His97 is the residue to notice first: an imidazole ring on a target surface otherwise rich in positive charge, with Arg72, Lys88, Lys90 and Lys100 on nearby strands and Arg19 and Lys93 on loops. Glu21 and Glu66 add spots of negative charge. The target is a Matrixin family metalloprotease from Actinomycetes, or perhaps one domain of it; matrixins are zinc-dependent enzymes that cut proteins. What should a small binder offer such a surface? The structures and the binding outcomes below all come from computation; none has been measured.

The target sequence: MTATQTDVDPKDSPEKPWRREGDAKVRVVFETHALSDRYRQMVTRAADIWSASPCIAAVAADRCAEGDNCVRVVEQKADGRSTDGEFKGKDGKKYRHGGKITLYTALLDRNTDQGALATVVHEMGHALGLVHRLDTASVMNSHTDQHTNPIPDATDFANLAVIYGREGPAQSALA

The starting binder, 69 residues long: MSREEKIEELLEEAEEYLEENEDDDEEDREDDEPVFRLIFRHYFGPGALNSEELEELREIFRRMVRRYR

Here is the predicted structure of the unmutated complex.
Amino acid sequence: MTATQTDVDPKDSPEKPWRREGDAKVRVVFETHALSDRYRQMVTRAADIWSASPCIAAVAADRCAEGDNCVRVVEQKADGRSTDGEFKGKDGKKYRHGGKITLYTALLDRNTDQGALATVVHEMGHALGLVHRLDTASVMNSHTDQHTNPIPDATDFANLAVIYGREGPAQSALA
Amino acid sequence: MSREEKIEELLEEAEEYLEENEDDDEEDREDDEPVFRLIFRHYFGPGALNSEELEELREIFRRMVRRYR
């Protein structure tokens, strides 16, 4: 049986995975030079949170280096949207090659620290290739707010491992 | 994969990226060069090509970018 992601709507927003080089962890750099101190600290915290995965090295850095899997993180005061954050991927047909997280500060500044961190963790999850979860308690649910637990649950991490982990149950069965 | 096959795959993947992102805003087009360098790194590790070979591929990519602008 091939492992598949669970508790997701397969029609929801296709996200592309970053390319995995052999068996190495996938390293993704979240570029923070354009951020205020508040959101730089939240991106750093969110990167540490996602790096609990054995498959991912999520790193906050002032600037990406040449050859990095790079996601720019920027702030925007207003654009008439009713959302706290947004992710846009820079994808080819199979693989993610880059992306941008936009934090909409007109709304996000009024959120609690927990709600704002949940937004950052959520958008970073998309940057890593995760789609929305159906479980409303998940940070990857389409709706997040000040009550959302910003820590990804076991299913979020399992879905990430499906994307970037070792090939299927046959390898697991040998263990 | 031969060196020639790697170059063909690199340029095909770079063109697919440009096709998939042809509606990008002016600001988002600043990602084109970093994306090319990332794709290049997959096919050719550090030092696999000399500086002349690398610059030739970069010029080919710049011509592609102009076609999709």

The binder's first helix lies over His97 and Lys93, and its acidic second helix faces the basic strands. Each mutant below is compared with the working design, the best so far.

What happens if the first helix takes E13D and E19R while the second takes E27L and D31S? Glu13 pairs with the target's Arg19 and packs against His97, Asp31 pairs with Arg72 and lies on Lys90, and Glu19 and Glu27 make only marginal contacts. The mutant is predicted to bind far more weakly, so the working design stays. The new side chains have no reliable modelled position. One likely factor is E19R, which brings positive charge toward Lys93.

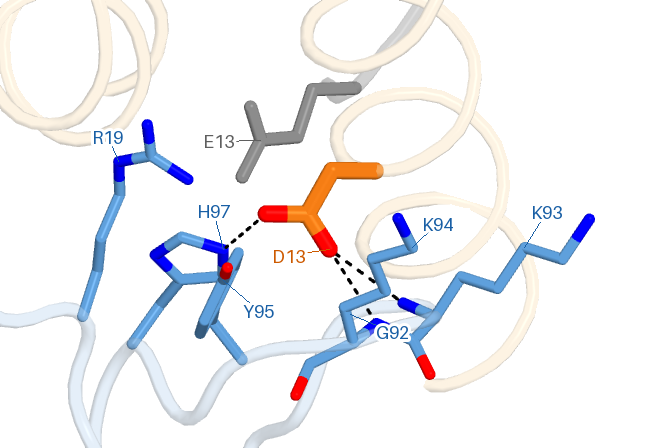
E13D close up, with the old side chain in gray, the new one in orange and target residues including Arg19, Lys93 and His97 in blue. Here and below, any dashes link polar atoms that lie close in one sampled model; the text follows the consensus of the predictions, so the two can differ.

Can the binder take L38V together with G47D, L49T and E53I? Leu38, in the second helix, packs on Asn69 and His97; the other three positions, in the third and fourth helices, touch nothing steadily. Predicted binding becomes far weaker, and the change is dropped. With no dependable pose, the contacts cannot say which change matters, though L49T may cost the binder some of its own greasy packing.

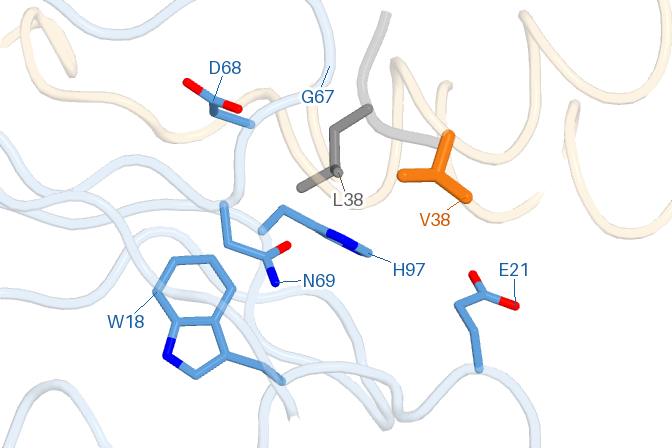
L38V, laid onto the earlier design's pose, near the target's Gly67, Asn69 and His97.

What do E8R and R37K do? Glu8, in the first helix, has no steady partner, while Arg37, in the second, packs on the target's Glu66. This mutant is predicted to bind more tightly and becomes the working design. Lys37 still packs on Glu66 and now forms a salt bridge with it, Arg8 remains without a partner, and Asn21 also packs on Lys90. The opposite charges at 37 and 66 plausibly help, but the two changes were not separated.

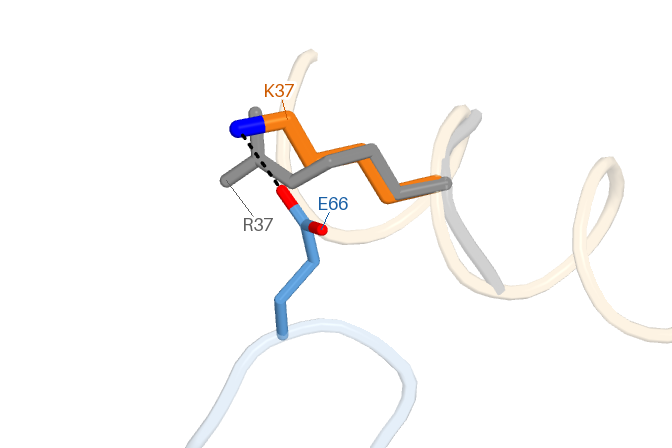
R37K beside the target's Glu66.

Suppose E13S, N21H, E30Q and L38V arrive together. Glu13 holds Arg19 and His97, Asn21 hydrogen-bonds to the backbone of Asp91 and packs on Lys90, Glu30 pairs with Arg72, and Leu38 rests on His97. Does the interface survive? The prediction is much weaker binding, and the working design is unchanged. None of the new side chains is placed with confidence. Losing two negative charges that face arginines is a probable cost.

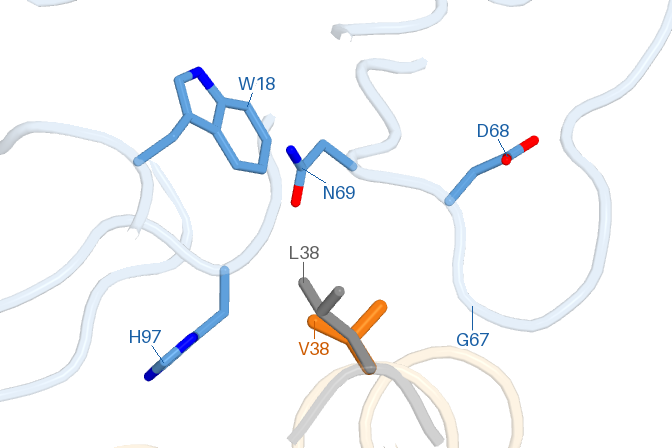
L38V, laid onto the earlier design's pose, with the target's Gly67, Asn69 and His97.

How about D31G with L38Y? Asp31 supplies a salt bridge to Arg72 and packing on Lys90; Leu38 supplies packing on His97. The pair is predicted to bind far more weakly and is not kept. Neither new residue has a trustworthy pose. Glycine has no side chain with which to answer Arg72, which may be part of the trouble, but the bulk of Tyr38 is not ruled out.

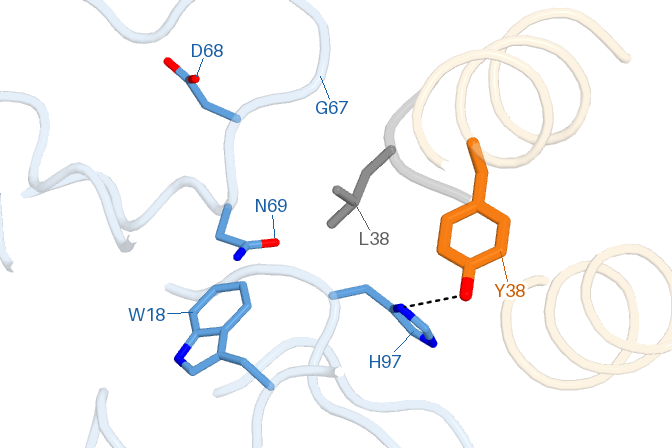
L38Y near the target's Trp18, Asn69 and His97.

Would E16D, N21H, R29Q and L38V be tolerated? Glu16 packs on Lys93, Asn21 bonds to the backbone of Asp91 and packs on Lys90, Leu38 packs on His97, and Arg29 has no steady contact. By prediction, this mutant binds far less tightly, so the working design holds. The model gives no firm new contacts. The shorter Asp16 may reach Lys93 less well, though any of the four could be responsible.

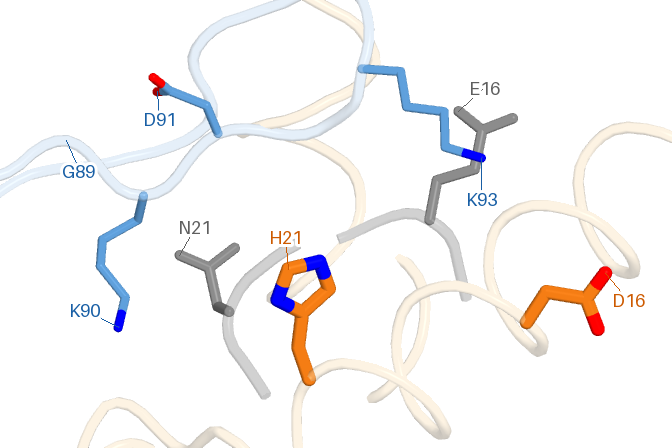
E16D and N21H, laid onto the earlier design's pose, near the target's Lys90, Asp91 and Lys93.

What if two neighbors in the first helix change, E19D and E20K? Glu19 only grazes Lys93, while Glu20 packs on Gly92 and Lys93. Binding is predicted to weaken greatly, and both changes are set aside. Their new positions are uncertain, but Lys20 would put positive charge where the target already has Lys93, and repulsion is a reasonable suspicion.

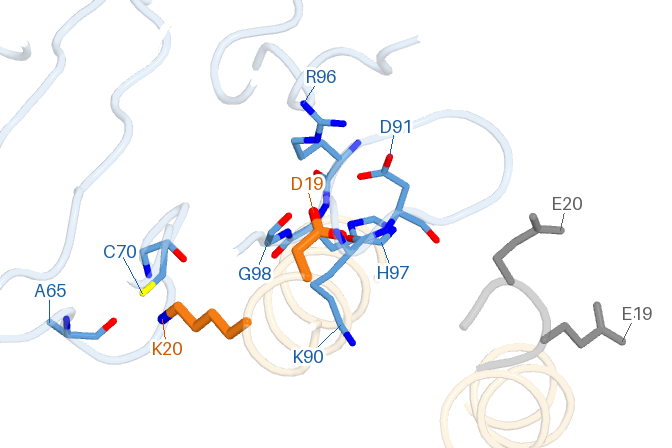
E19D and E20K, laid onto the earlier design's pose, with target residues including Lys90, Asp91 and His97.

Is aspartate or glutamate better at position 28? D28E is tried here with R58L. Asp28 bridges to Arg72, Lys88 and Lys100; Arg58, in the fourth helix, has no steady contact in the working design. The mutant is predicted to bind much more weakly and goes no further. No confident contacts replace the old ones. Since Glu28 keeps the negative charge, R58L may be the more harmful change, but this test cannot settle it.

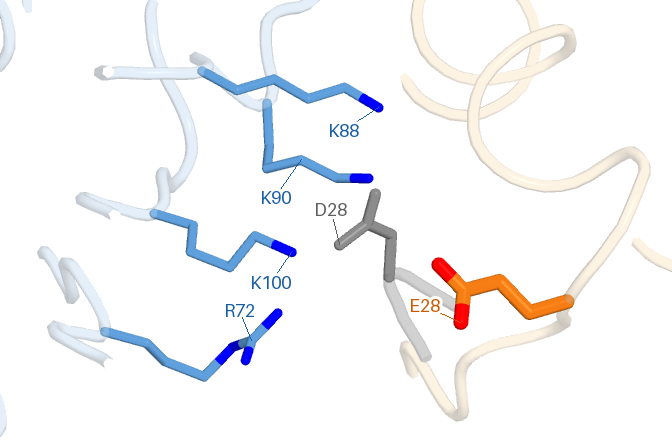
D28E, laid onto the earlier design's pose, among the target's Arg72, Lys88, Lys90 and Lys100.

Now D28E returns in different company: D31M, L38V and V65A. Asp28 and Asp31 hold their basic partners as before, Leu38 packs on His97, and Val65, in the fourth helix, touches nothing steadily. What is the result? The mutant is predicted to bind more tightly, and all four changes are carried forward. Glu28 pairs with Lys88 alone, Met31 packs on Arg72, and Val38 moves to Gly67. Asn21 loses its packing on Lys90, and the binder's Arg69 no longer sits close to that like-charged lysine, a relief that may contribute. The direct contacts do not otherwise explain the gain.

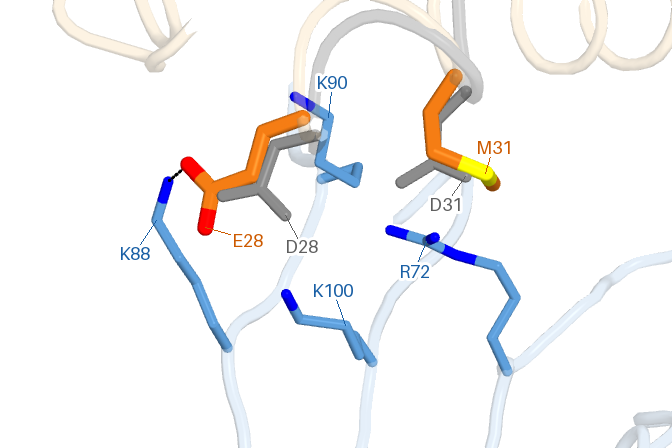
D28E and D31M among the target's Arg72, Lys88, Lys90 and Lys100.

Can aliphatic side chains serve at the center of the first helix? Y17L and E20I test this. Tyr17 packs on Lys90 and His97, and Glu20 on Gly92 and Lys93. The prediction is far weaker binding; the working design remains. No new contact is modelled reliably. The mutant gives up an aromatic ring beside His97 and a negative charge beside Lys93, and either loss could hurt.

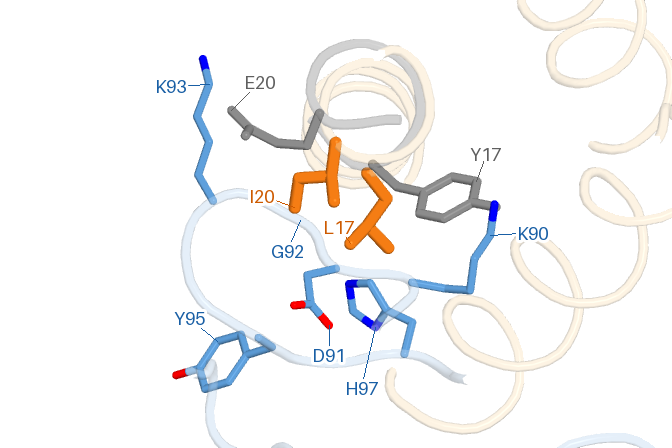
Y17L and E20I, laid onto the earlier design's pose, near the target's Lys90, Lys93 and His97.

What does N21H do with only R58L beside it? Asn21 reaches the backbone of Asp91 through a hydrogen bond, while Arg58 has no steady target contact. Predicted binding drops sharply, and neither change is adopted. His21 has no dependable pose. Its larger ring may not fit asparagine's place, but R58L is an equally open suspect.

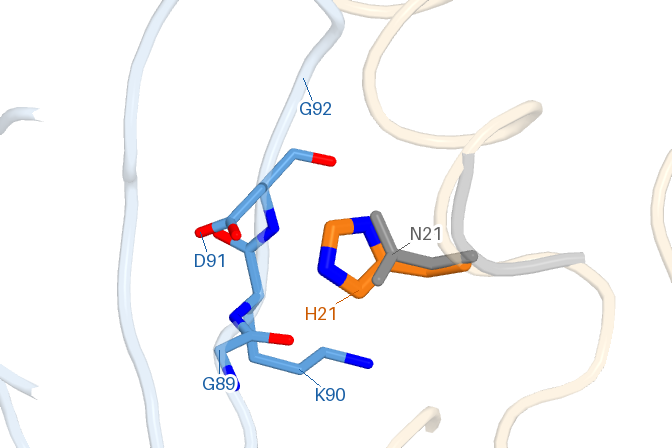
N21H, laid onto the earlier design's pose, near the target's Lys90 and Asp91.

Consider E13D, E16N, Y17K and K37P. Glu13 serves Arg19 and His97, Glu16 packs on Lys93, Tyr17 packs on Lys90 and His97, and Lys37 packs on Glu66. Does the binder hold on? It is predicted to bind far more weakly, and the working design stands. The replacements cannot be placed with confidence. Lys17 would bring positive charge toward Lys90, a likely penalty among several possible ones.

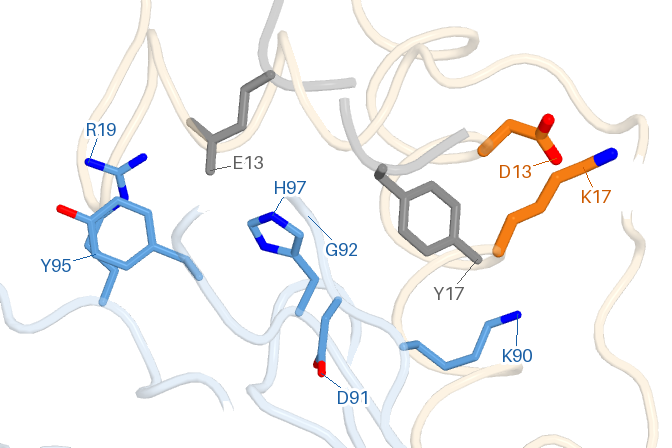
E13D and Y17K, laid onto the earlier design's pose, near the target's Arg19, Lys90 and His97.

Would more aromatic surface help? E13T, E16W, E19W and M31Y offer it. Glu13 holds Arg19 and His97, Glu16 packs on Lys93, Glu19 now forms a salt bridge with Lys93, and Met31 packs on Arg72. This mutant, too, is predicted to bind much more weakly and is left behind. No sound new contacts emerge. Removing three negative charges that face Arg19 and Lys93 probably costs more than the rings return.

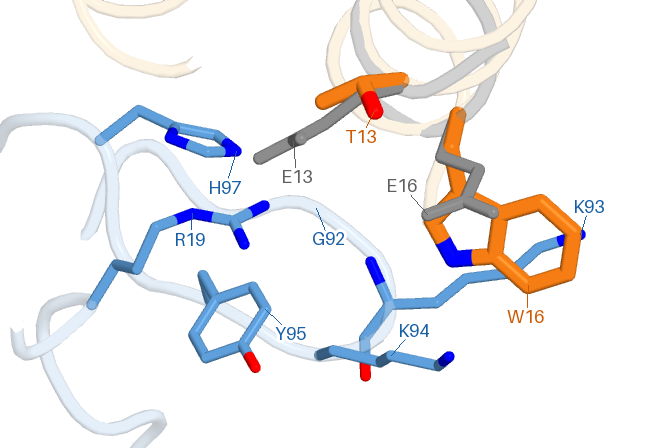
E13T and E16W, laid onto the earlier design's pose, near the target's Arg19, Lys93 and His97.

What if four earlier changes are undone at once, with R8E, E28D, M31D and K37R? Arg8 has no steady contact, Glu28 pairs with Lys88, Met31 packs on Arg72, and Lys37 packs on Glu66. Predicted binding is about the same, so the working design is kept. Asp28 pairs with Lys88 and Lys100, and its backbone hydrogen-bonds to Lys90; Asp31 pairs with Arg72 and packs on Lys90; Arg37 packs on and pairs with Glu66. Glu30 also packs on Arg72, and Val38 shifts from Gly67 to His97. Both sets seem to suit the target's charges about equally well.

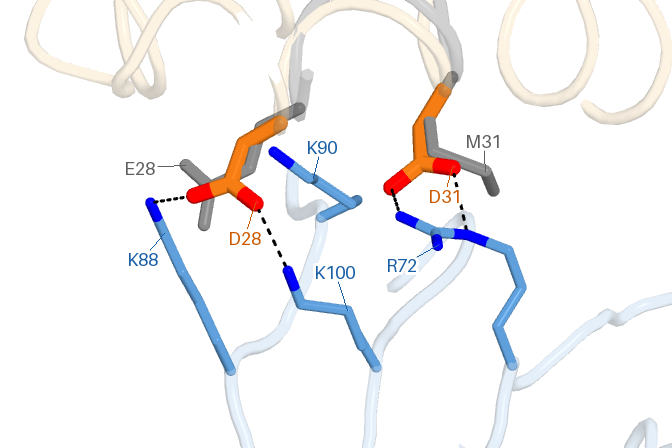
E28D and M31D among the target's Arg72, Lys88, Lys90 and Lys100.

Can changes away from the interface matter? E52P and R63E both lie in the fourth helix, and neither old residue steadily touches the target. The mutant is predicted to bind more tightly and becomes the working design. Pro52 and Glu63 make no steady contact either, and Val38 loses its packing on Gly67, so contacts do not explain the gain. Replacing positive charge with negative at 63 may suit a basic target even at a distance.

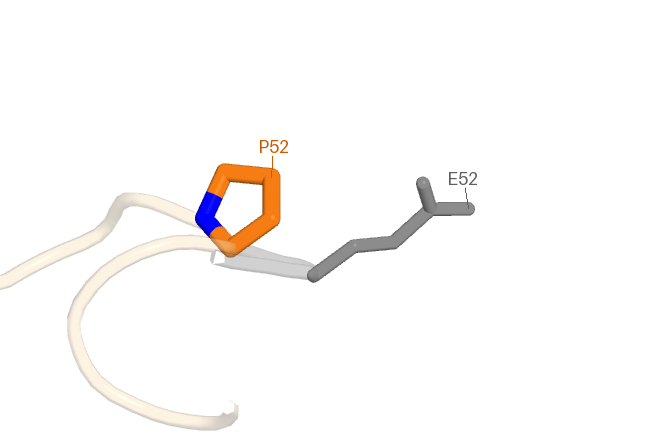
E52P, with the old binder laid onto the new pose and no target residue near enough to be drawn.

And S2T with N50G, one in the loop at the start of the chain and one in the third helix? Neither Ser2 nor Asn50 has a steady target contact. The mutant is predicted to bind about as tightly as before, and the working design is retained. Thr2 and Gly50 also touch nothing steadily, which fits the lack of any clear effect.

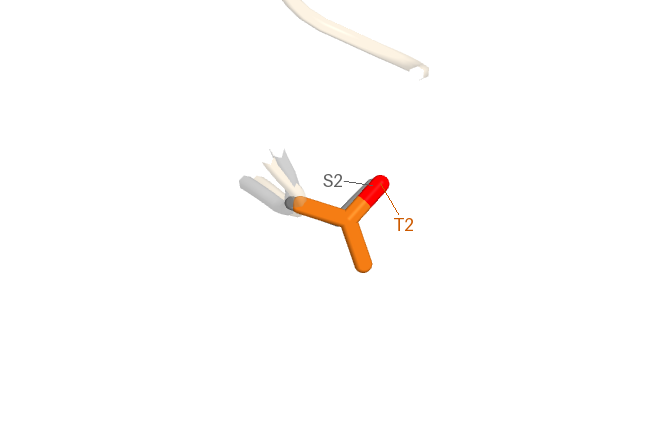
S2T, with no target residue near enough to be drawn.

Finally, what follows from L54Q and Y68I in the fourth helix? Neither Leu54 nor Tyr68 steadily touches the target. Even so, binding is predicted to be far weaker, and the changes are rejected. The new side chains have no reliable pose. Leu54 may help hold the binder's own helices together, a role poorly suited to polar glutamine.

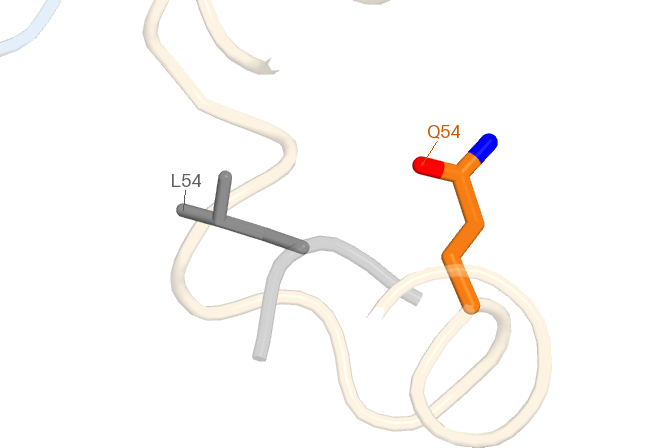
L54Q, laid onto the earlier design's pose, with no target residue near enough to be drawn.

The overall best is therefore the mutant that gained E52P and R63E, on top of E8R, D28E, D31M, R37K, L38V and V65A. It is predicted to bind far more tightly than the starting binder.

The final sequence: MSREEKIRELLEEAEEYLEENEDDDEEEREMDEPVFKVIFRHYFGPGALNSPELEELREIFREMARRYR

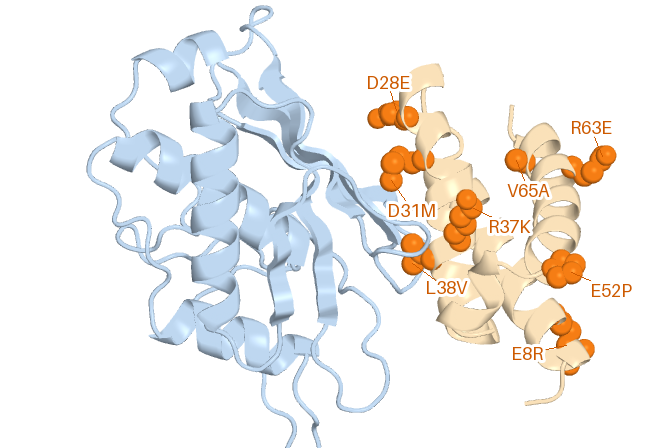
The whole final complex, with the target in pale blue, the binder in pale orange and the side chains that differ from the start as orange spheres.

What does this target want from a binder? The predictions favor a first helix with glutamate at 13, facing Arg19, and at 16, 19 and 20, around Lys93. Tyr17 lies on Lys90, Asp91 and His97, and Asn21 bonds to the backbone of Asp91. Every replacement tried at these six positions came in a mutant predicted to be far weaker, though always with other changes, so no single one is proven harmful.

In the second helix, position 28 wants a negative charge, and aspartate or glutamate can serve. Position 31 accepts aspartate or methionine near Arg72 and Lys90; glycine, serine and tyrosine appeared only in mutants that fared badly. Position 37 wants a positive charge for Glu66, from lysine or arginine. Valine at 38 appears in both strong and weak mutants, so its company matters. Val35 and Ile39 pack on His97, Arg41 meets Gly67, and His42 meets Arg19 and Glu21; these four were never varied.

What is best avoided? Adding positive charge near Lys90 or Lys93 looks risky, as does stripping acids from the first helix. Caution also extends beyond the interface: R58L and L54Q appeared only in much weaker mutants, while E52P and R63E together brought a predicted gain without touching the target.